An aspartate on one strand of the target meets three side chains of the starting binder: an arginine pairs with its charge, a tyrosine hydrogen-bonds to it, and a leucine rests against it. The target is a polymerase nucleotidyl transferase domain-containing protein from Candidatus Collierbacteria, and the binder is a 116-residue nanobody (VHH). All structures and binding outcomes here come from a predictive model, with nothing measured experimentally.

Target sequence: MVKKTIKPNILKLVKQYGQLVKHKWPVDQVILFGSQAKGTTHEWSDIDICIVSPQFGKDFFDEKSQLRRLTDKISSKIEPTPMNPIALQSKYNTLSTEIRKYGIEVKI

Starting nanobody sequence: EVQLVESGGGLVQAGGSLGLSCSASGLILGEAKDGWYRQAPGKQREFVARIYTDGSTAYADTVKGRFTISRDNAKNTVYLQMNSLKPEDTAVYYCSSLVNIPNLYWGQGTLVTVSS

Co-folded model of the target and the binder:
């Protein structure tokens, strides 16, 4: 069995979403994390996506809200998280620790 | 080991221009998301410009139209051309390179002082 943790249709949705986000913000990275990245998905699993942009980090809740509004055009299962690339390096950020261990960058 | 080395900083009059360069060893800039940040005294480091592997660019609103980022892949060097400089552009300018999850590398910085 090929050691792939991302199903092709999930990958397609993530790429479509990433391209949509790029119309509004510069995007450094799109990173799949959570159950989809770990291969522990079940029927109701969300698609956890970290959107890394140098312009995020000013107002997390506003940025997350704007990212969530874009999911309506792609899939309601997408749970986006805005991230600043500097914060992603932090040893004290729980999300950056998970992404370092299990995250999968999706090229868009 | 990765090293990023900035050069070109100095003192310049308001309205003037200055070009910065960043040379890299231990990584290939054209395969990374390369950029410039700056830090004024007592302030947090802020984004200035990014150049992506496909050559597309992004700028902070405060510098858009005045600064231009570019890359010479043959020399493994990234540049920042700064025009119409203002005193508020005074800062230490840092080269950055985002290679993979989550490696963001930094240079030592070069000081730019814009006098009124």
């Amino acid at each position: 069995m090929v050691k792939k943790t991302i199903k092709p249709n999930i990958l397609k949705l993530v790429k479509q979403y990433g391209q949509l986000v790029k119309h509004k913000w510069p995007v450094d990275q799109v990173i799949l994390f959570g159950s989809q990245a770990k291969g522990t998905t079940h029927e109701w699993s969300d698609i956890d996506i970290c959107i890394v942009s140098p312009q995020f980090g000013k107002d997390f809740f506003d940025e997350k809200s704007q990212l969530r509004r874009l999911t309506d055009k792609i899939s309601s299962k997408i749970e986006p998280t805005p991230m600043n690339p500097i914060a992603l390096q932090s040893k004290y950020n729980t999300l950056s620790t998970e992404i370092r261990k299990y995250g999968i960058e999706v090229k868009i | 080991e990765v090293q990023l080395v900035e050069s070109g900083g100095g003192l310049v009059q308001a309205g003037g221009s200055l070009g910065l360069s960043c040379s890299a060893s231990g990584l290939i800039l054209g395969e990374a998301k390369d950029g410039w940040y700056r830090q004024a005294p007592g302030k947090q480091r802020e984004f200035v410009a990014r150049i992506y592997t496909d050559g597309s660019t992004a700028y902070a609103d405060t510098v858009k139209g005045r600064f231009t980022i570019s890359r010479d892949n043959a020399k493994n060097t990234v540049y920042l051309q700064m025009n119409s400089l203002k005193p508020e552009d005074t800062a230490v300018y840092y080269c950055s390179s985002l290679v993979n999850i989550p490696n963001l590398y930094w240079g030592q910085g070069t000081l730019v002082t814009v006098s009124s």

Numbering is sequential along each chain and follows no antibody scheme. In the starting complex, binder CDR2 covers target Pro26, Val27 and the aspartate, Asp28, while Lys33 of CDR1 forms a salt bridge with target Glu105. CDR3 spans the target's strands and helices, and the framework touches target Pro54 and Ile86. Each candidate carries edits to the binder and is compared with the parent, the best design up to that point.

The first candidate, p.Asn100Gly in CDR3, is a better predicted binder and becomes the parent. Binder Asn100 only grazes target Gln29, whereas Gly100 makes a backbone hydrogen bond to it. Glycine allows a wide range of backbone angles, which may help this version of the loop settle against the strand.

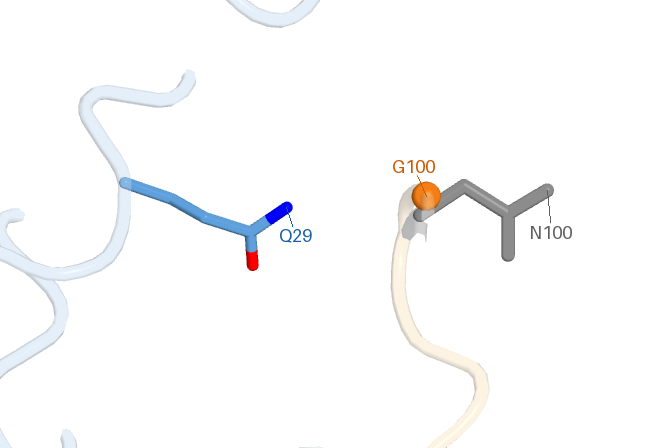
The p.Asn100Gly edit beside target Gln29, with the old side chain in gray, the new residue in orange and the target in blue. Here and below, any dashes link polar atoms that lie close in one sampled model; the text goes by what most predictions agree on, which may be fewer bonds.

With p.Leu98Thr, also in CDR3, the result is a large predicted loss. Binder Leu98 lies against target Asp28 and Gln29, but threonine hardly reaches Gln29, and binder Ile101 loses contact with target Ile99. The shorter, more polar side chain probably leaves this space underfilled.

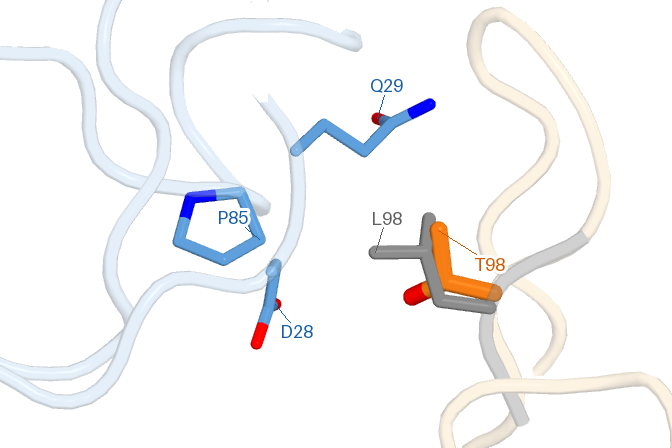
The p.Leu98Thr edit with target Asp28, Gln29 and Pro85.

The pair p.Ala58Thr + p.Ile101Tyr is strongly disfavored by the calculation. In the parent, Ala58 of CDR2 touches target Pro26, and Ile101 of CDR3 sits among target Ile31, Ile99, Ile104 and Glu105. The candidate has no reliably placed complex, so its contacts cannot be read. Both edits add bulk and a hydroxyl at largely nonpolar contacts, and either could be responsible.

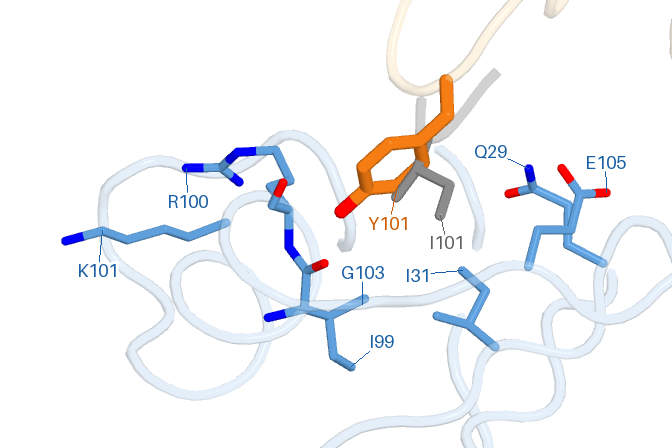
The p.Ile101Tyr edit, laid onto the parent's pose, near target Ile31, Ile99, Arg100 and Glu105.

The edit p.Ala58Leu gives a poorer predicted binder. Leucine keeps alanine's contact with target Pro26 and extends to target Pro54 and Gln55. The added contacts do not explain the loss, although a larger side chain may sit awkwardly between these target loops.

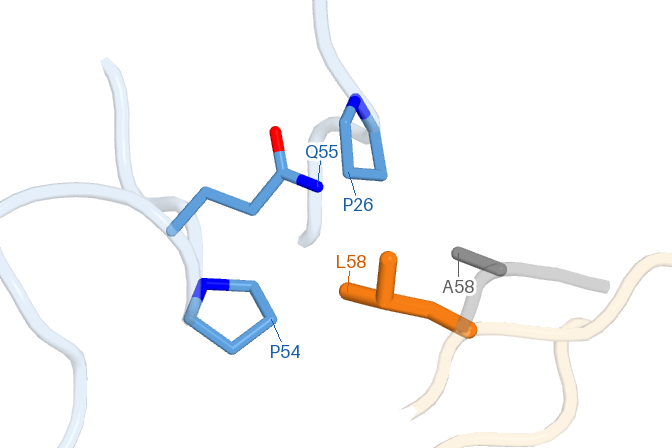
The p.Ala58Leu edit with target Pro26, Pro54 and Gln55.

At the same position, p.Ala58Asp brings a large predicted loss. The model no longer settles on a binding arrangement. A plausible reason is that alanine's methyl group suits the nonpolar ring of target Pro26, whereas a carboxylate would shed water there without gaining a partner.

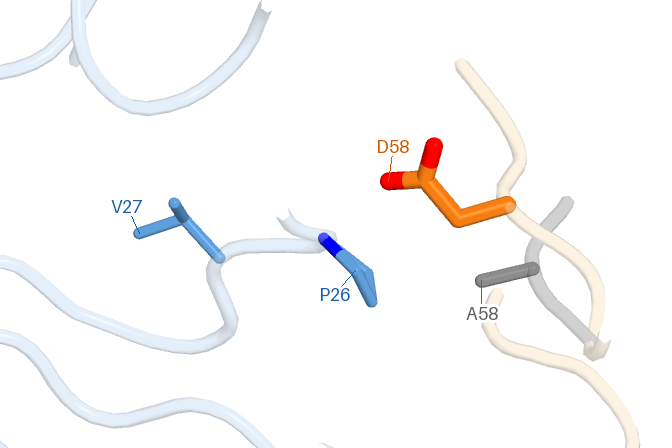
The p.Ala58Asp edit beside target Pro26 and Val27.

The calculation disfavors p.Tyr52Phe in CDR2. Binder Tyr52 lies along target Pro26, Val27 and Asp28 and hydrogen-bonds to the aspartate. Phenylalanine retains the proline and valine contacts but no longer engages Asp28. Because the two side chains differ only by a hydroxyl, the result suggests that this hydrogen bond contributes to the interface.

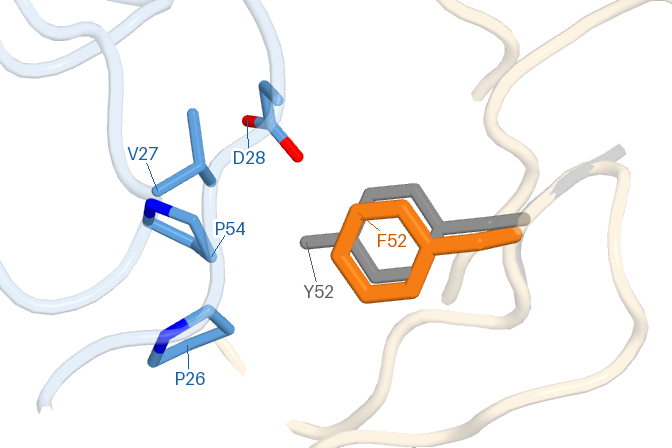
The p.Tyr52Phe edit with target Pro26, Val27, Asp28 and Pro54.

The candidate carrying p.Tyr52Asn is a much poorer predicted binder. It cannot be positioned on the target with confidence. Asparagine can donate hydrogen bonds, but it is probably too short to replace tyrosine's bond to target Asp28, and it has no ring to cover target Pro26 and Val27.

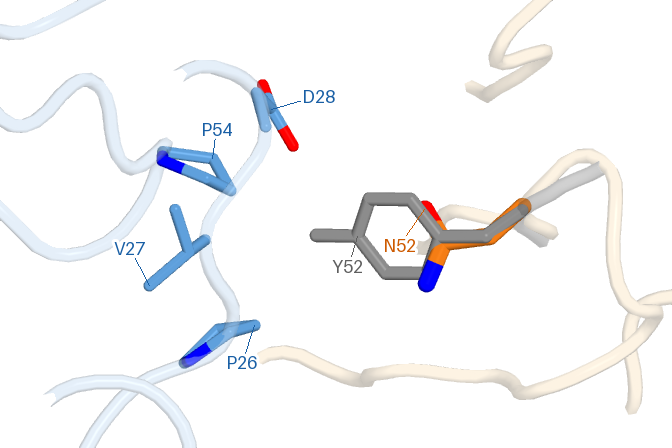
The p.Tyr52Asn edit near target Pro26, Val27, Asp28 and Pro54.

In CDR3, p.Leu98Ile yields a predicted gain and joins Gly100 in the parent. Isoleucine keeps leucine's contacts with target Asp28 and Gln29 and adds Pro85, on a target helix. Elsewhere, binder Ile101 loses target Ile99 and binder Pro102 loses target Leu88. Branching closer to the backbone may let the same hydrophobic volume bridge strand and helix well enough to outweigh those losses.

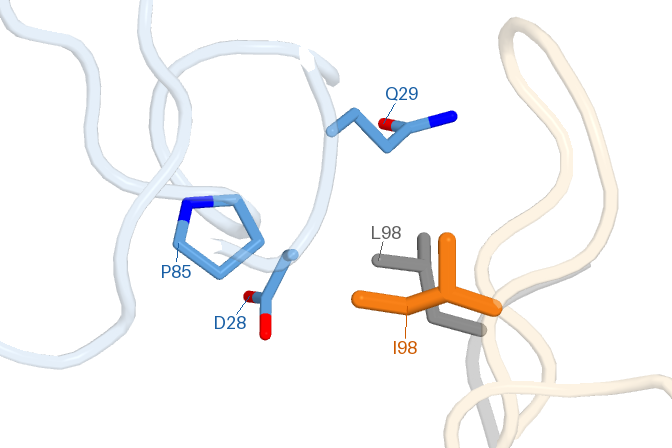
The p.Leu98Ile edit among target Asp28, Gln29 and Pro85.

Combining p.Ile98Leu + p.Pro102Thr produces a large predicted loss. The return to leucine gives up target Pro85. Further along CDR3, Thr102 still touches target Arg100 but lacks the backbone hydrogen bond that Pro102 makes to target Gln89. The reversion undoes an earlier gain and likely contributes, while the share due to threonine is uncertain.

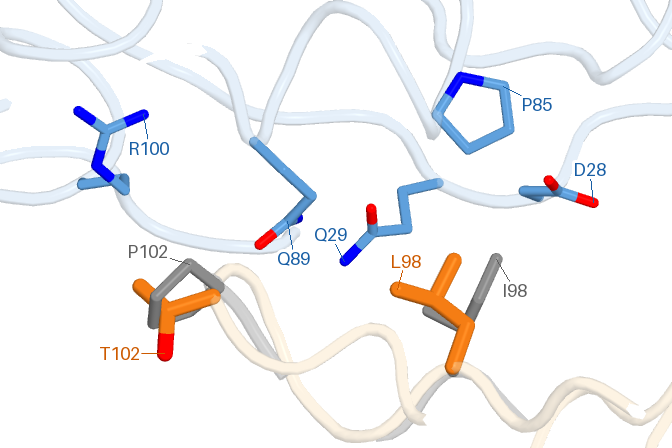
The edits p.Ile98Leu + p.Pro102Thr with target Asp28, Gln29, Pro85, Gln89 and Arg100.

The edit p.Ile101His is disfavored by the calculation. In this parent, Ile101 contacts target Ile31, Arg100, Gly103 and Glu105. Histidine rests against target Ile31 and Ile99 and hydrogen-bonds to the backbone of target Ile99 and Arg100. However, binder Ile98 loses target Pro85, and binder Gly100 loses its bond to target Gln29. The new polar contacts may draw the loop away from its other supports.

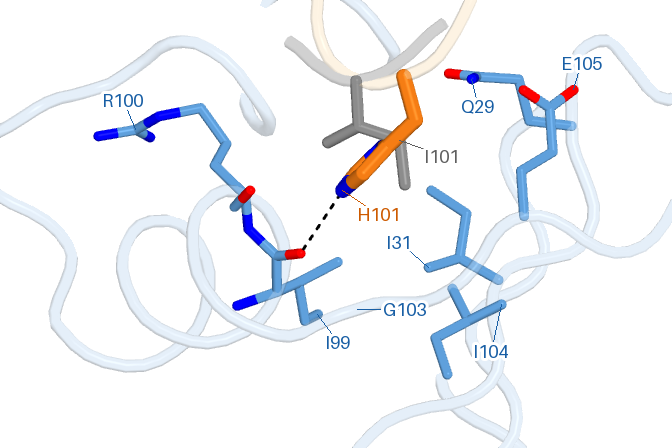
The p.Ile101His edit with target residues including Gln29, Ile31, Ile99 and Arg100.

Together, p.Ile98Tyr + p.Pro102Leu make a poorer predicted binder. Binder Tyr98 keeps target Asp28 and Gln29 and adds a hydrogen bond to the aspartate, but misses target Pro85. Binder Leu102 spreads over target Ile31, Leu88, Ser96, Ile99 and Arg100, exchanging the backbone bond to target Gln89 for bonds to Gln29 and Arg100. Binder Leu104 also parts from target Ile86. Lost packing on the target helix at Pro85 and Ile86 may outweigh the additions, though the two edits cannot be separated.

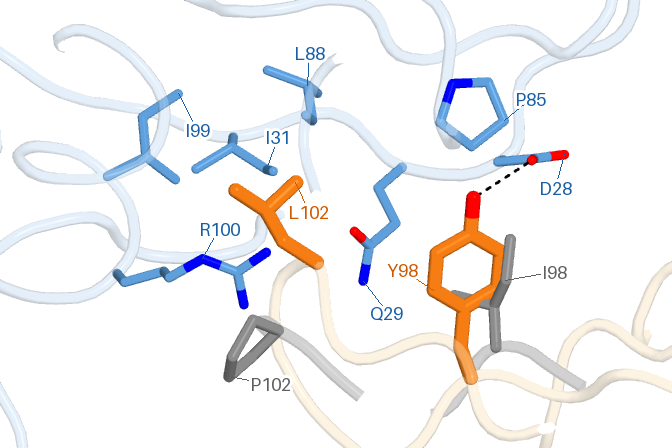
The edits p.Ile98Tyr + p.Pro102Leu with target residues including Asp28, Ile31, Pro85 and Leu88.

For p.Ile98Ser, the predicted loss is large. Serine makes no stable contact with the target, where isoleucine touches Asp28, Gln29 and Pro85. Contacts gained by binder Lys33, Tyr59 and Ile101, with target Asp28, Gln55 and Ile99 respectively, do not compensate. As with threonine, a small polar side chain appears unable to fill this position.

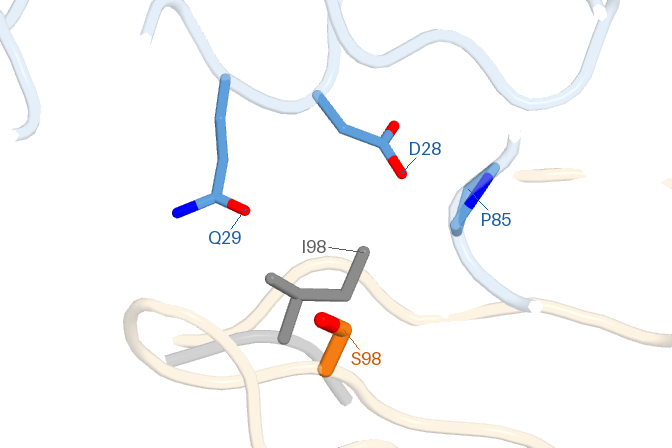
The p.Ile98Ser edit beside target Asp28, Gln29 and Pro85.

The candidate with p.Tyr52Ile + p.Gly100Leu is a far poorer predicted binder. No dependable complex emerges for comparison with the parent's hydrogen bonds to target Asp28 and Gln29. Isoleucine removes both ring and hydroxyl from binder position 52, while leucine adds bulk and restricts the CDR3 backbone. The earlier edits at position 52 make the first a likely contributor, without excluding the second.

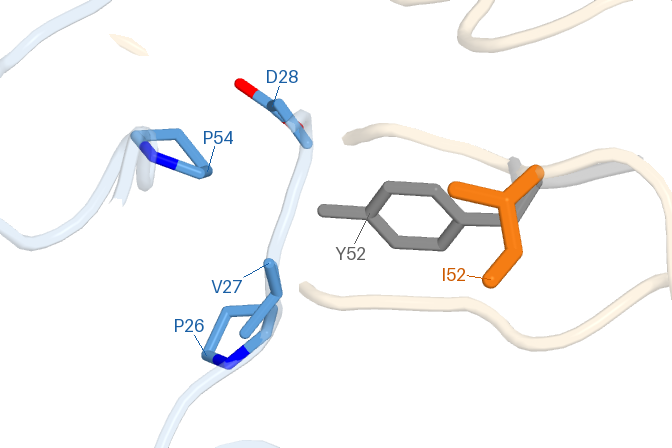
The p.Tyr52Ile edit, laid onto the parent's pose, with target Pro26, Val27, Asp28 and Pro54.

On its own, p.Pro102Ser leaves predicted binding about the same, and the parent is retained. Binder Pro102 lies against target Arg100 and bonds through its backbone to target Gln89, whereas serine only brushes both. Neither these contacts nor proline's rigid ring therefore seems essential.

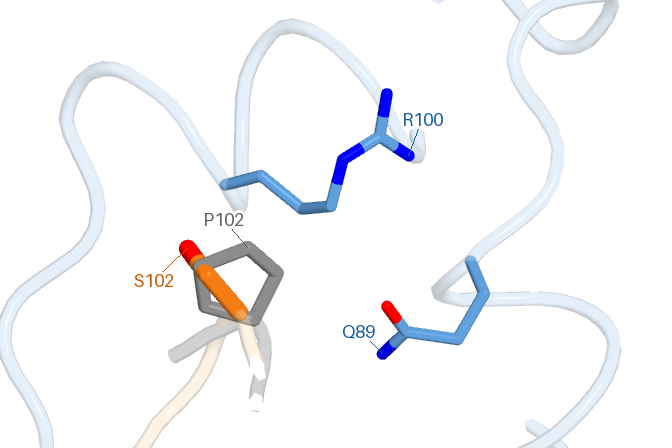
The p.Pro102Ser edit with target Gln89 and Arg100.

The pair p.Lys33Asn + p.Leu104Phe results in a predicted loss. In CDR1, the salt bridge to target Glu105 gives way to a hydrogen bond with the backbone of target Asp28. In CDR3, Phe104 keeps target Gln89 but trades Ile86 for Pro85, which binder Ile98 no longer touches. The cost could come from the missing charge pair, the rearranged helix packing, or both.

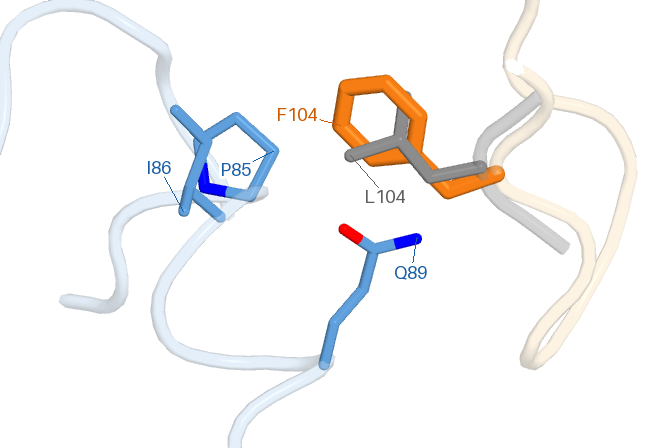
The p.Leu104Phe edit beside target Pro85, Ile86 and Gln89.

The pair p.Gly100Asn + p.Pro102Glu is favored by the calculation, and both edits pass into the parent. The restored Asn100 keeps the backbone bond to target Gln29, so glycine is not required for it in this setting. Binder Glu102 only skims target Gln89 and Arg100, but neighboring Ile101 takes over the backbone bond to Gln89 and regains target Ile99. The gain may reflect a better-seated loop. Glutamate could also suit the positive charge of target Arg100, although no salt bridge is seen and neither edit is isolated.

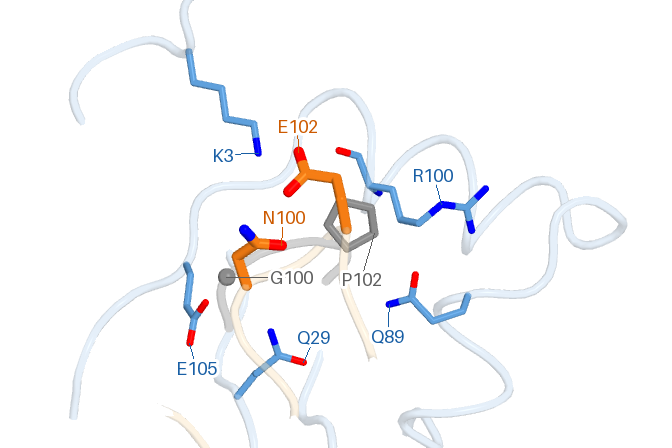
The edits p.Gly100Asn + p.Pro102Glu with target Lys3, Gln29, Gln89, Arg100 and Glu105.

Introducing p.Lys33Arg + p.Ile101Arg causes a large predicted loss. In the parent, Lys33 pairs with target Glu105, and Ile101 lies among target Ile31, Ile99, Arg100, Gly103, Ile104 and Glu105. The candidate's placement is too uncertain to assign contacts. Arginine preserves the charge at binder position 33 but brings a new one into a largely hydrophobic patch at position 101, making the latter the more likely, though unproven, cause.

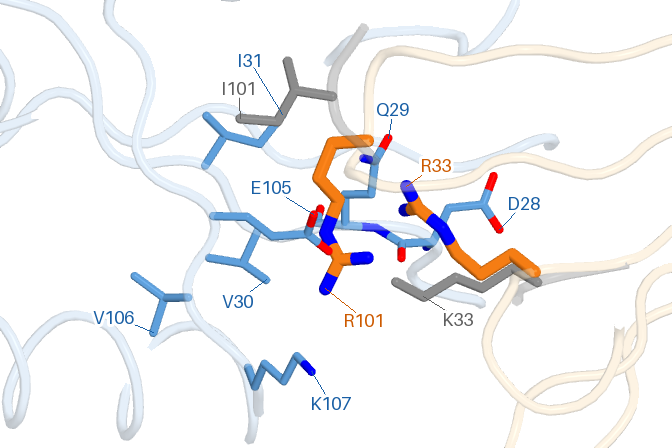
The edits p.Lys33Arg + p.Ile101Arg, laid onto the parent's pose, near target Asp28, Gln29, Ile31 and Glu105.

The best design overall is the candidate produced by p.Gly100Asn + p.Pro102Glu. Because position 100 returns to asparagine, its net difference from the start is p.Leu98Ile + p.Pro102Glu. It is a far better predicted binder than the starting nanobody, and its interface is modelled with confidence.

Final nanobody sequence: EVQLVESGGGLVQAGGSLGLSCSASGLILGEAKDGWYRQAPGKQREFVARIYTDGSTAYADTVKGRFTISRDNAKNTVYLQMNSLKPEDTAVYYCSSIVNIENLYWGQGTLVTVSS

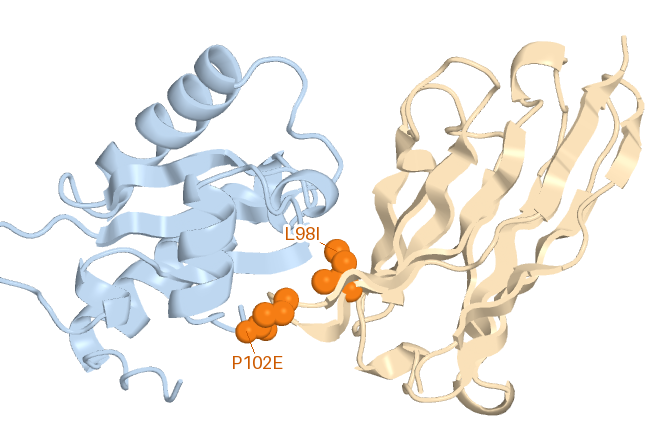
The whole final complex, with the target in pale blue, the binder in pale orange and the side chains that differ from the start as orange spheres.

Against this target, the predictions favor a binder that gives the acidic residues polar partners and fits the nearby nonpolar surfaces closely. Target Asp28 takes a salt bridge from binder Arg50 and a hydrogen bond from binder Tyr52, whose ring and hydroxyl both appear useful. Target Glu105 pairs with binder Lys33, target Ile86 is covered by binder Tyr37, Leu104 and Trp106, and target Pro54 meets binder Phe47, although no edit tests these contacts singly. The calculation prefers a small alanine at binder position 58, an isoleucine at 98 that reaches target Pro85, and an aliphatic isoleucine at 101 against target Ile31 and Ile99. Binder positions 100 and 102 allow more variety: glycine or asparagine can supply the backbone bond to target Gln29, serine is tolerated at 102, and glutamate there is favored alongside Asn100.

The predictions argue against bulk or negative charge at binder position 58, replacement of Tyr52, small polar residues at 98, and histidine at 101. Tyrosine and arginine at 101 also look unpromising, though they appear only in paired edits. Extra contacts alone do not secure a predicted gain, particularly when they come at the expense of packing against target Pro85 and Ile86.